The target is a response regulator receiver protein from Maricaulis.

Target sequence: MRNRILIVDDDAVNREIFRWSLSGQCEIDELTSGVGAATRIVDVDYDLVVLDVMMPIVGGIEVVEDISRTRADLLPRILVVTAAMSQGLLEQLSPFPLAGVIERPYDPEQISKICEPFLNQH

Starting nanobody, with each chain numbered sequentially: ELQLVESGGGLVQAGGSLTVSCAASGRTSSIIAMGWSRQAPGKERELVAVIVGPSLINYADTVKGRFTISRDNAKNTLYLQMNSLKPEDTAMYYCAAIITTSTYKRYWGQGTQVTVSG

Structure prediction before any mutation:
């Protein structure tokens, strides 16, 4: 059985880098916005969720906050990504026991290293 | 600005082998990933093989064990060696590259046709 990963990011190329880095190792689902993402995460039980911060309408922090109120046990499966790491962002995310927070552009080995524990669970 | 030019496509008999190439020019030092996708008539484009960063290689299940992707960094050329070809491998094969500047940007080549008869 293959692991399932969700990528939530409104930029097609951002999603493509992750898909390329993980292709052939897992099933990859994608959402192009944060709208409905929290519901999808709760309903599908993904092994890993890669979640962008800056998205229109519903951003990544709002998704994390929604999950924290509904299924906080899923927070350790959420990897947050951002184009601009800042002290303010880290403070906003500090209450949440996330899988991690990483900054774009990605080092390809960083993507593989961070994701590997979630991909080899079978 | 990055340009990708594929070559090496053609007609080959089932069971045969073929290598397609993709020469990259322009902003090649900014490339962080390159790969091959294919699109058969009436089907959606599918990822075939990719190299991400210096050495991470992934293959689609449908080609694993038969296809080999490689890259010559000195020539900025990506290769796909296709062995044990089947009629279902018939498709337009597209080279793609992702570069990073202030954002990510993807480039496609024009494609090279591979046709497997028999």
């Amino acid at each position: 059985m293959r692991n399932r990963i969700l990528i939530v990011d409104d930029d097609a190329v951002n999603r493509e880098i992750f898909r390329w880095s993980l292709s052939g190792q897992c099933e990859i689902d994608e959402l192009t916005s944060g709208v409905g993402a929290a519901t999808r995460i709760v309903d599908v039980d993904y092994d890993l969720v890669v979640l962008d911060v800056m998205m229109p309408i519903v951003g990544g922090i709002e998704v994390v906050e929604d999950i924290s109120r509904t299924r906080a046990d899923l927070l350790p499966r959420i990897l947050v990504v951002t184009a601009a790491m800042s002290q303010g962002l880290l403070e906003q995310l500090s209450p949440f026991p996330l899988a991690g927070v990483i900054e774009r552009p990605y080092d390809p080995e960083q993507i593989s290293k961070i994701c590997e524990p979630f991909l080899n669970q079978h | 600005e990055l340009q990708l030019v594929e070559s090496g496509g053609g007609l080959v008999q089932a069971g045969g082998s073929l290598t397609v190439s993709c020469a990259a020019s322009g902003r090649t030092s900014s490339i962080i990933a390159m790969g091959w996708s294919r699109q058969a008539p009436g089907k959606e484009r599918e990822l075939v093989a990719v190299i991400v960063g210096p050495s991470l290689i992934n293959y689609a299940d449908t080609v694993k064990g038969r296809f080999t992707i490689s890259r010559d960094n000195a020539k900025n050329t990506l290769y796909l060696q296709m062995n044990s070809l089947k009629p279902e491998d018939t498709a337009m094969y597209y080279c793609a590259a992702i570069i990073t500047t202030s954002t990510y940007k993807r480039y496609w080549g024009q494609g090279t046709q591979v046709t497997v008869s028999g």

All structures and binding effects here are computed from models, not measured.

Does M34V/G35F make the binder–target association less stable?

Prediction: Yes, association becomes less stable. Both CDR1 positions originally just graze target W20, and the variant cannot be placed reliably. Phenylalanine may be too bulky for the space glycine leaves, though M34V could also contribute. The starting design remains the parent, meaning the best design so far, on which each variant is built and against which it is judged.

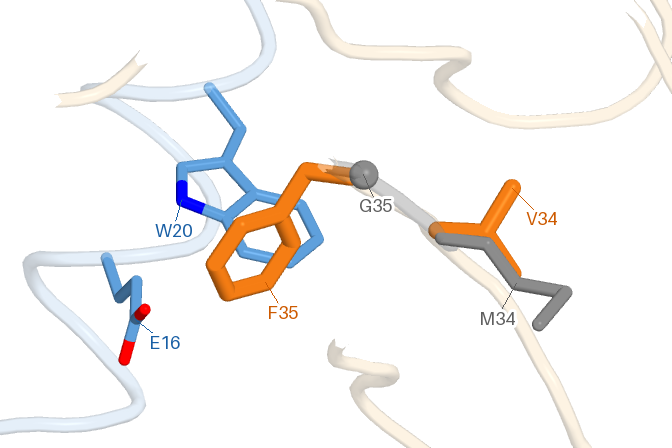
M34V/G35F laid onto the parent's pose near target E16 and W20, with old side chains gray, new ones orange and target residues blue. The close-ups each come from a single predicted structure, whose polar contacts are dashed; some don't hold up in repeat predictions, and the text doesn't count them.

Assume V52F/R106K is introduced. Is binding expected to drop?

Prediction: Yes, it drops. Binder V52 rests against target W20 and P108, while binder R106 touches target V13 and forms a salt bridge with E16. No dependable pose emerges for the variant. Since lysine keeps the positive charge, crowding by phenylalanine is a plausible cause, but the two effects are not separated.

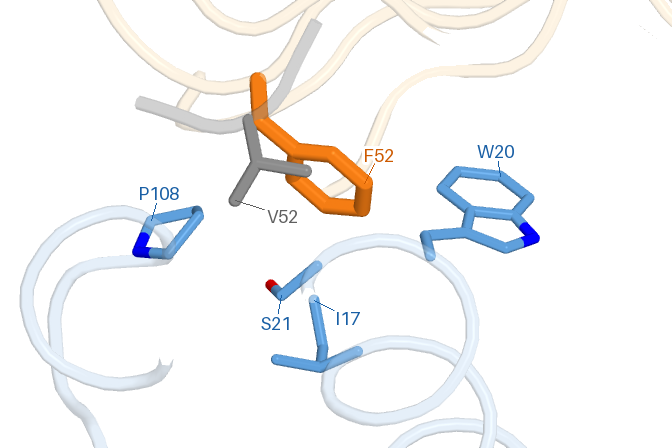
V52F beside target I17, W20, S21 and P108.

In what direction, if any, would L56Y move binding?

Prediction: Downward. In the parent, this CDR2 leucine lies against target S21. With tyrosine the binding arrangement becomes uncertain, suggesting that a large, rigid ring fits poorly here.

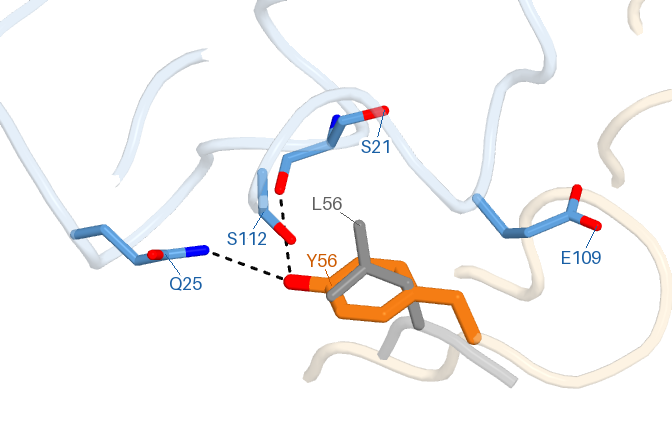
L56Y near target S21, Q25, E109 and S112.

Does I32F/R106L destabilize the complex?

Prediction: No, it becomes far more stable, and this variant is the new parent. In CDR1, F32 keeps isoleucine's contact with target I17 and also reaches P108. In CDR3, L106 gives up arginine's salt bridge to target E16, stays against V13 and adds W20. Elsewhere, binder K64 gains a hydrogen bond to the target's G24 backbone and binder T100 meets target P105, while binder Y104 leaves target V13. Broader nonpolar packing seems to outweigh the lost charge pair.

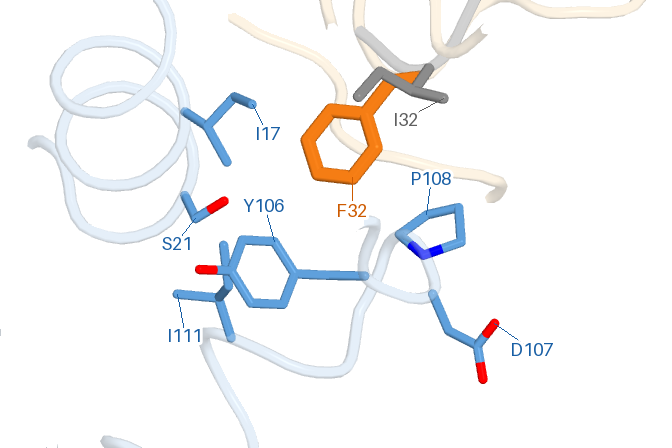
I32F among target I17, Y106, P108 and I111.

Suppose G53M is added. Should binding fall?

Prediction: Yes, it falls. Methionine turns glycine's marginal contact with target P108 into real packing, but neighboring binder V52 loses target W20. A side chain here may shift CDR2, costing more than the new contact returns.

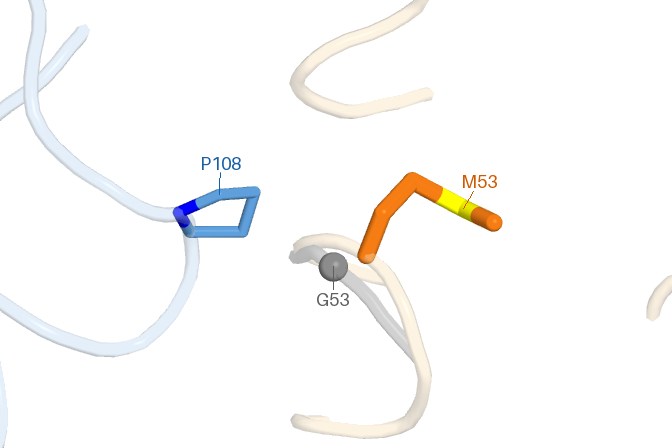
G53M next to target P108.

Which way, if at all, would F32M/I98V shift binding?

Prediction: Sharply downward. The parent's F32 lies against target I17 and P108, and its I98 against target E16, I17 and W20. The variant has no trustworthy pose. Both replacements are still hydrophobic, so shape and reach probably matter at one or both positions.

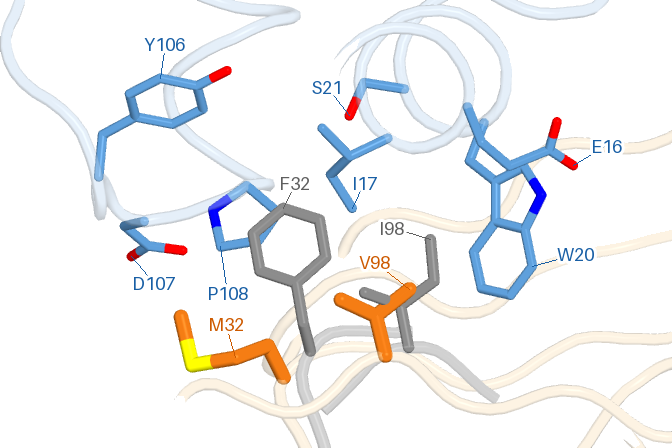
F32M/I98V with target E16, I17, W20 and P108.

Is the association less stable with S55R/Y104I?

Prediction: Yes, much less stable. Binder S55 hydrogen-bonds to target E109, whereas arginine finds no lasting partner despite its complementary charge. Binder Y104 packs against target I17, R104, P105 and Y106 and hydrogen-bonds to the backbone of that last residue. Isoleucine keeps much of the packing and adds target V13, but loses P105 and the bond. Binder N58 also loses its bond to target Q25, so missing polar contacts may explain the decline.

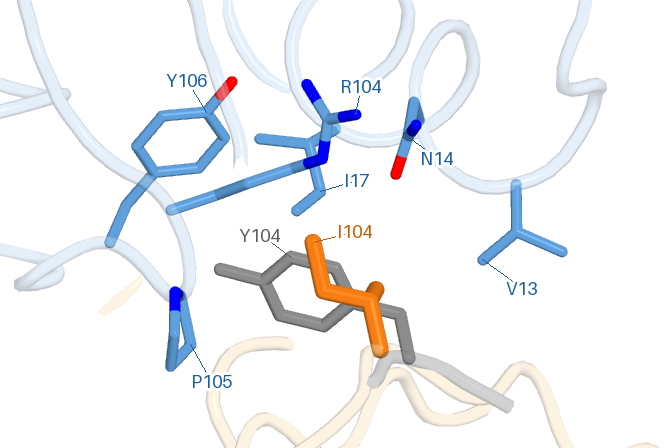
Y104I among target V13, I17, R104, P105 and Y106.

Assume F32I/Y59F is introduced. Is binding expected to weaken?

Prediction: Yes, greatly. Back as isoleucine, binder residue 32 touches target P108 but not I17; binder I98 also loses target E16, and binder T100 loses target P105. Binder residue 59 only skims target S23 and G24 with either ring. That makes F32I the likelier cause, although Y59F could act within the nanobody.

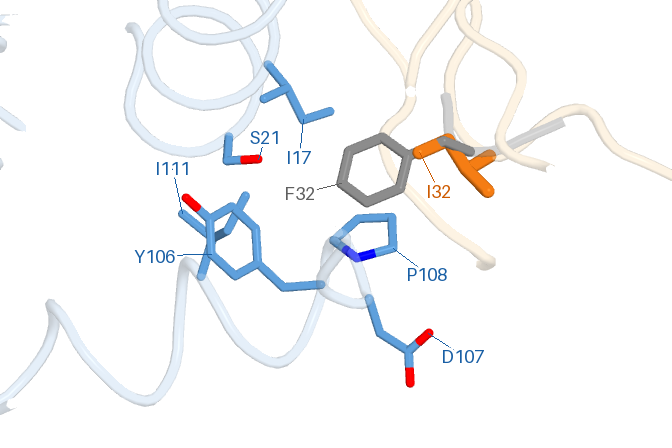
F32I near target I17, Y106, P108 and I111.

In what direction, if any, would N58S/L106W move binding?

Prediction: Steeply downward. Binder N58 hydrogen-bonds to target Q25 and the backbone of W20 and S21, and also touches S23. Binder L106 sits against target V13 and W20. The variant's placement is unresolved, but serine may be too short to maintain those bonds, or tryptophan too large for leucine's space.

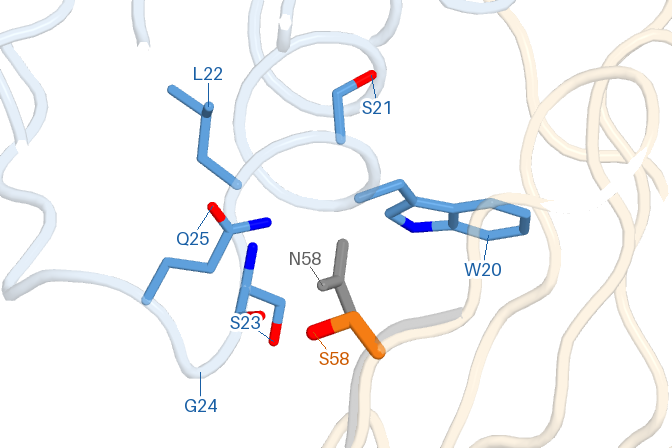
N58S laid onto the parent's pose beside target W20, S21, S23 and Q25.

Does Y104R/L106H make the complex less stable?

Prediction: Yes, by a wide margin. These CDR3 mutations replace the tyrosine that bonds to the target's Y106 backbone and the leucine against target V13 and W20. No convincing pose results. More polar side chains probably suit this surface poorly, and the new arginine might be repelled by target R104.

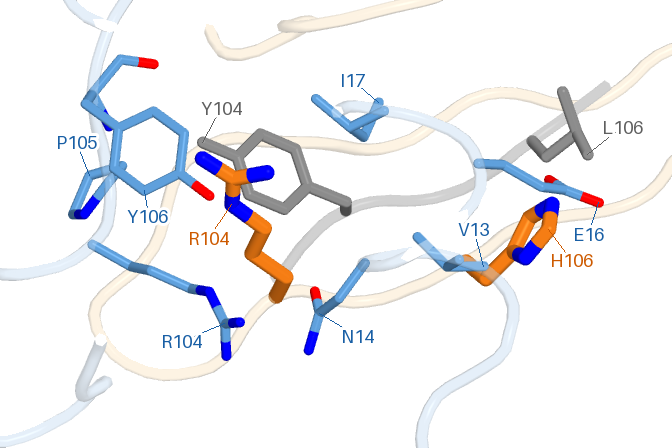
Y104R/L106H with target V13, I17, R104 and Y106.

Suppose the parent receives F32Y/S55I. Should binding drop?

Prediction: Yes, it drops heavily. Binder Y32 still touches target I17 and P108, while I55 rests on target E109 without serine's hydrogen bond. Binder P54 gains target P108, but binder I98 and T100 lose target E16 and P105, respectively. The cost could come from the missing bond, a hydroxyl in nonpolar surroundings, or both.

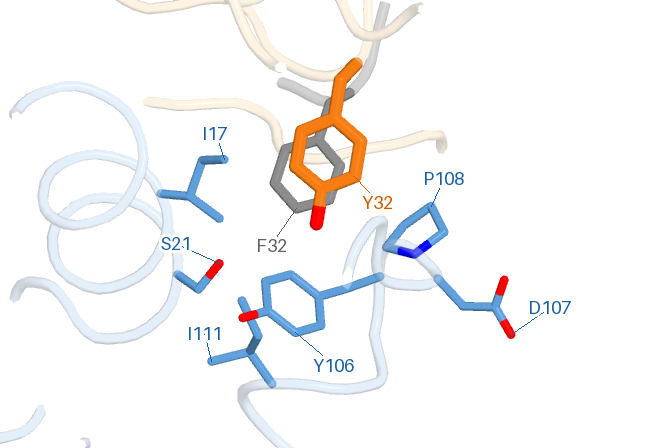
F32Y beside target I17, Y106, P108 and I111.

Which way, if at all, would A33M move binding?

Prediction: Upward, and the mutation joins the parent. Methionine contacts target W20, as alanine does. Around it, binder F32 gains target D107, binder V52 trades target W20 for S21, and binder T100 loses target P105. The longer, flexible side chain may fill the space beside the tryptophan more completely, though the contacts alone do not establish this.

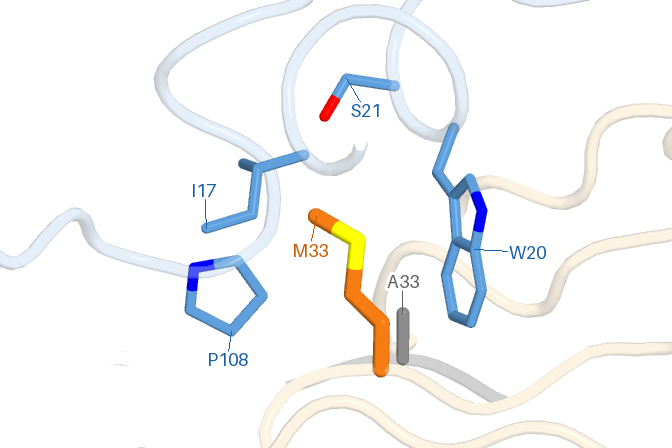
A33M near target I17, W20, S21 and P108.

Does G35S/A96D destabilize the association?

Prediction: Yes, severely. Binder A96 lies against target W20, with binder G35 at the fringe of the same residue. The variant cannot be positioned with confidence. Burying aspartate's charge beside a hydrophobic ring is probably costly, and serine may add to the problem.

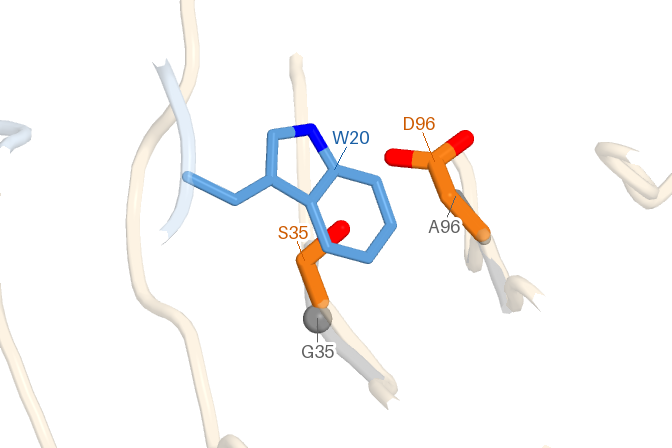
G35S/A96D laid onto the parent's pose beside target W20.

Assume G35A/S55D is introduced. Is binding expected to fall?

Prediction: No, it stays about level, and the parent is retained. Binder A35 now packs against target W20. Binder D55 keeps a backbone hydrogen bond to target E109, but loses serine's other bond and brings two negative charges together; binder P54 also loses contact with that glutamate. A packing gain may offset a polar penalty, or both may be small.

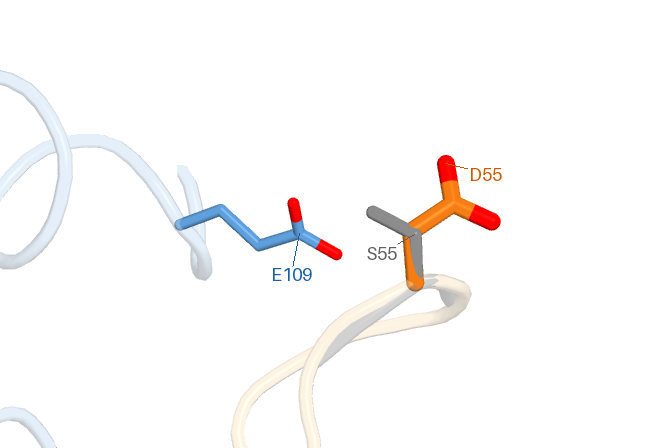
S55D next to target E109.

In what direction, if any, would I98A/Y104N shift binding?

Prediction: Far downward. The parent's I98 covers target I17 and W20, and its Y104 spans target I17 and the stretch from R104 to Y106. With both shortened, no reliable pose is found, plausibly because CDR3 loses much of its packing surface.

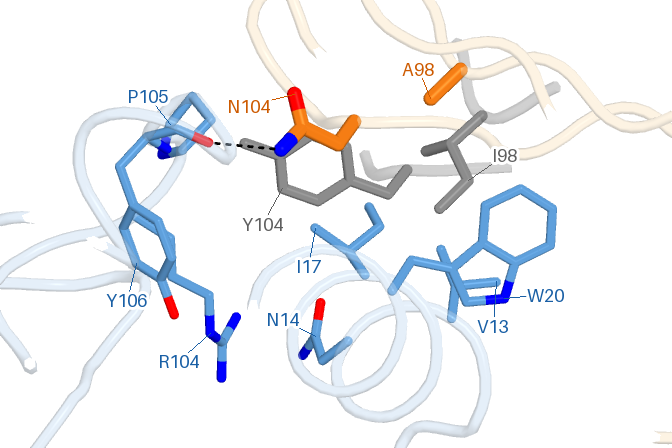
I98A/Y104N among target I17, W20, R104, P105 and Y106.

Does L56Q/I57T make the association less stable?

Prediction: No, it becomes more stable, and both mutations are carried forward. Binder Q56 preserves leucine's packing and backbone hydrogen bond with target E109, and adds hydrogen bonds to target S112 and the S21 backbone. Meanwhile, binder M33 picks up target I17 as binder F32 leaves I17 and D107. Glutamine's flexible amide seems well suited to this polar edge. Binder residue 57 has no persistent target contact in either form, but an indirect contribution from threonine remains possible.

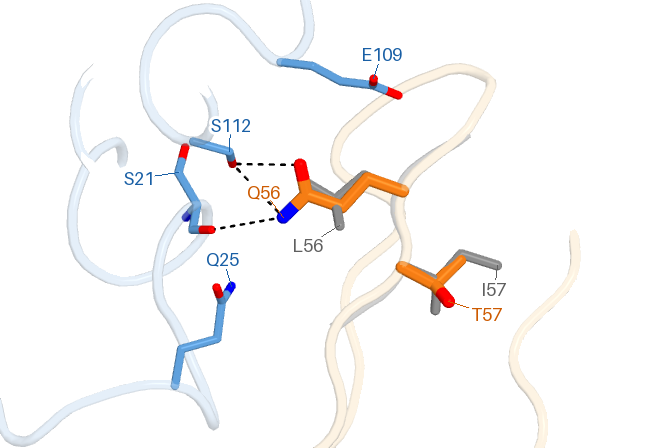
L56Q/I57T near target S21, Q25, E109 and S112.

Suppose F32I/S55D is introduced. Should binding drop?

Prediction: Yes, sharply. In this parent F32 rests on target Y106, whereas isoleucine touches P108, and binder D55 loses serine's hydrogen bonds to target E109. Binder M33 and V52 gain target P108, but M33 loses target I17, and V52 and P54 lose target E109. Since S55D is tolerated earlier alongside G35A, removing the ring is the stronger suspect, though the parent differs and neither mutation is tested alone.

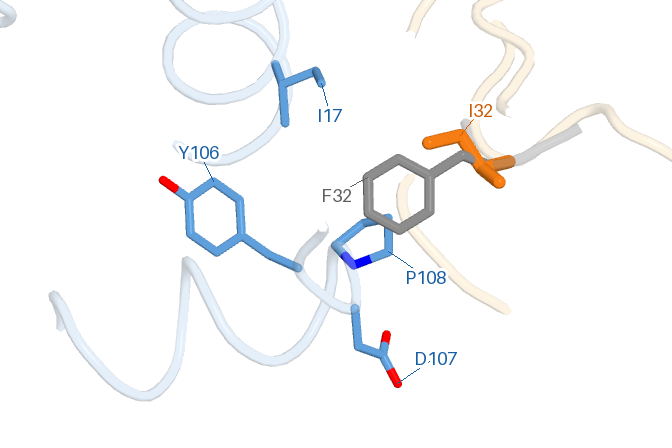
F32I with target I17, Y106, D107 and P108.

Which design is best overall?

Prediction: The one carrying I32F/A33M/L56Q/I57T/R106L, which has a confidently modelled interface and is expected to bind far better than the start.

Its sequence: ELQLVESGGGLVQAGGSLTVSCAASGRTSSIFMMGWSRQAPGKERELVAVIVGPSQTNYADTVKGRFTISRDNAKNTLYLQMNSLKPEDTAMYYCAAIITTSTYKLYWGQGTQVTVSG

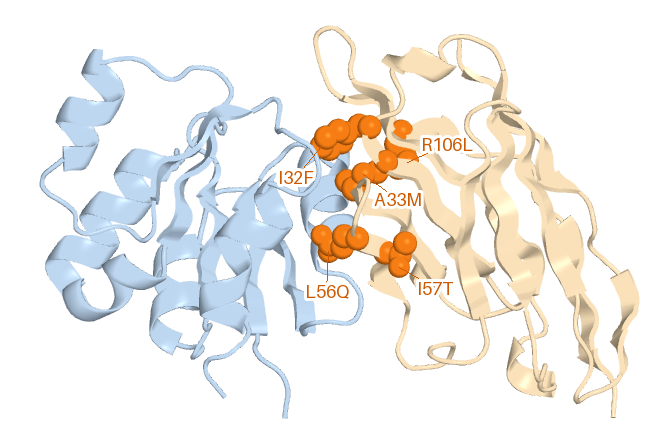
The final complex, with the target pale blue, the binder pale orange and side chains that differ from the start as orange spheres.

What does this target want from a binder?

The predictions favor close hydrophobic packing around target V13, I17 and W20, supplied by binder M33, L47, V50, A96, I98 and L106. They also favor two aromatic binder residues against the target loop around Y106: phenylalanine at 32, and tyrosine at 104 with its hydrogen bond to the target backbone. Along the polar edge, they favor neutral hydrogen-bonding side chains in CDR2, with S55 facing target E109, Q56 reaching target S21 and S112, and N58 holding target Q25 and the W20–S21 backbone.

They disfavor methionine at binder position 53 and tyrosine at 56. Less certainly, because the evidence comes from paired mutations, they argue against large rings at binder positions 35, 52 and 106, charge at 96, shorter side chains at 58 and 98, and replacing F32 or Y104.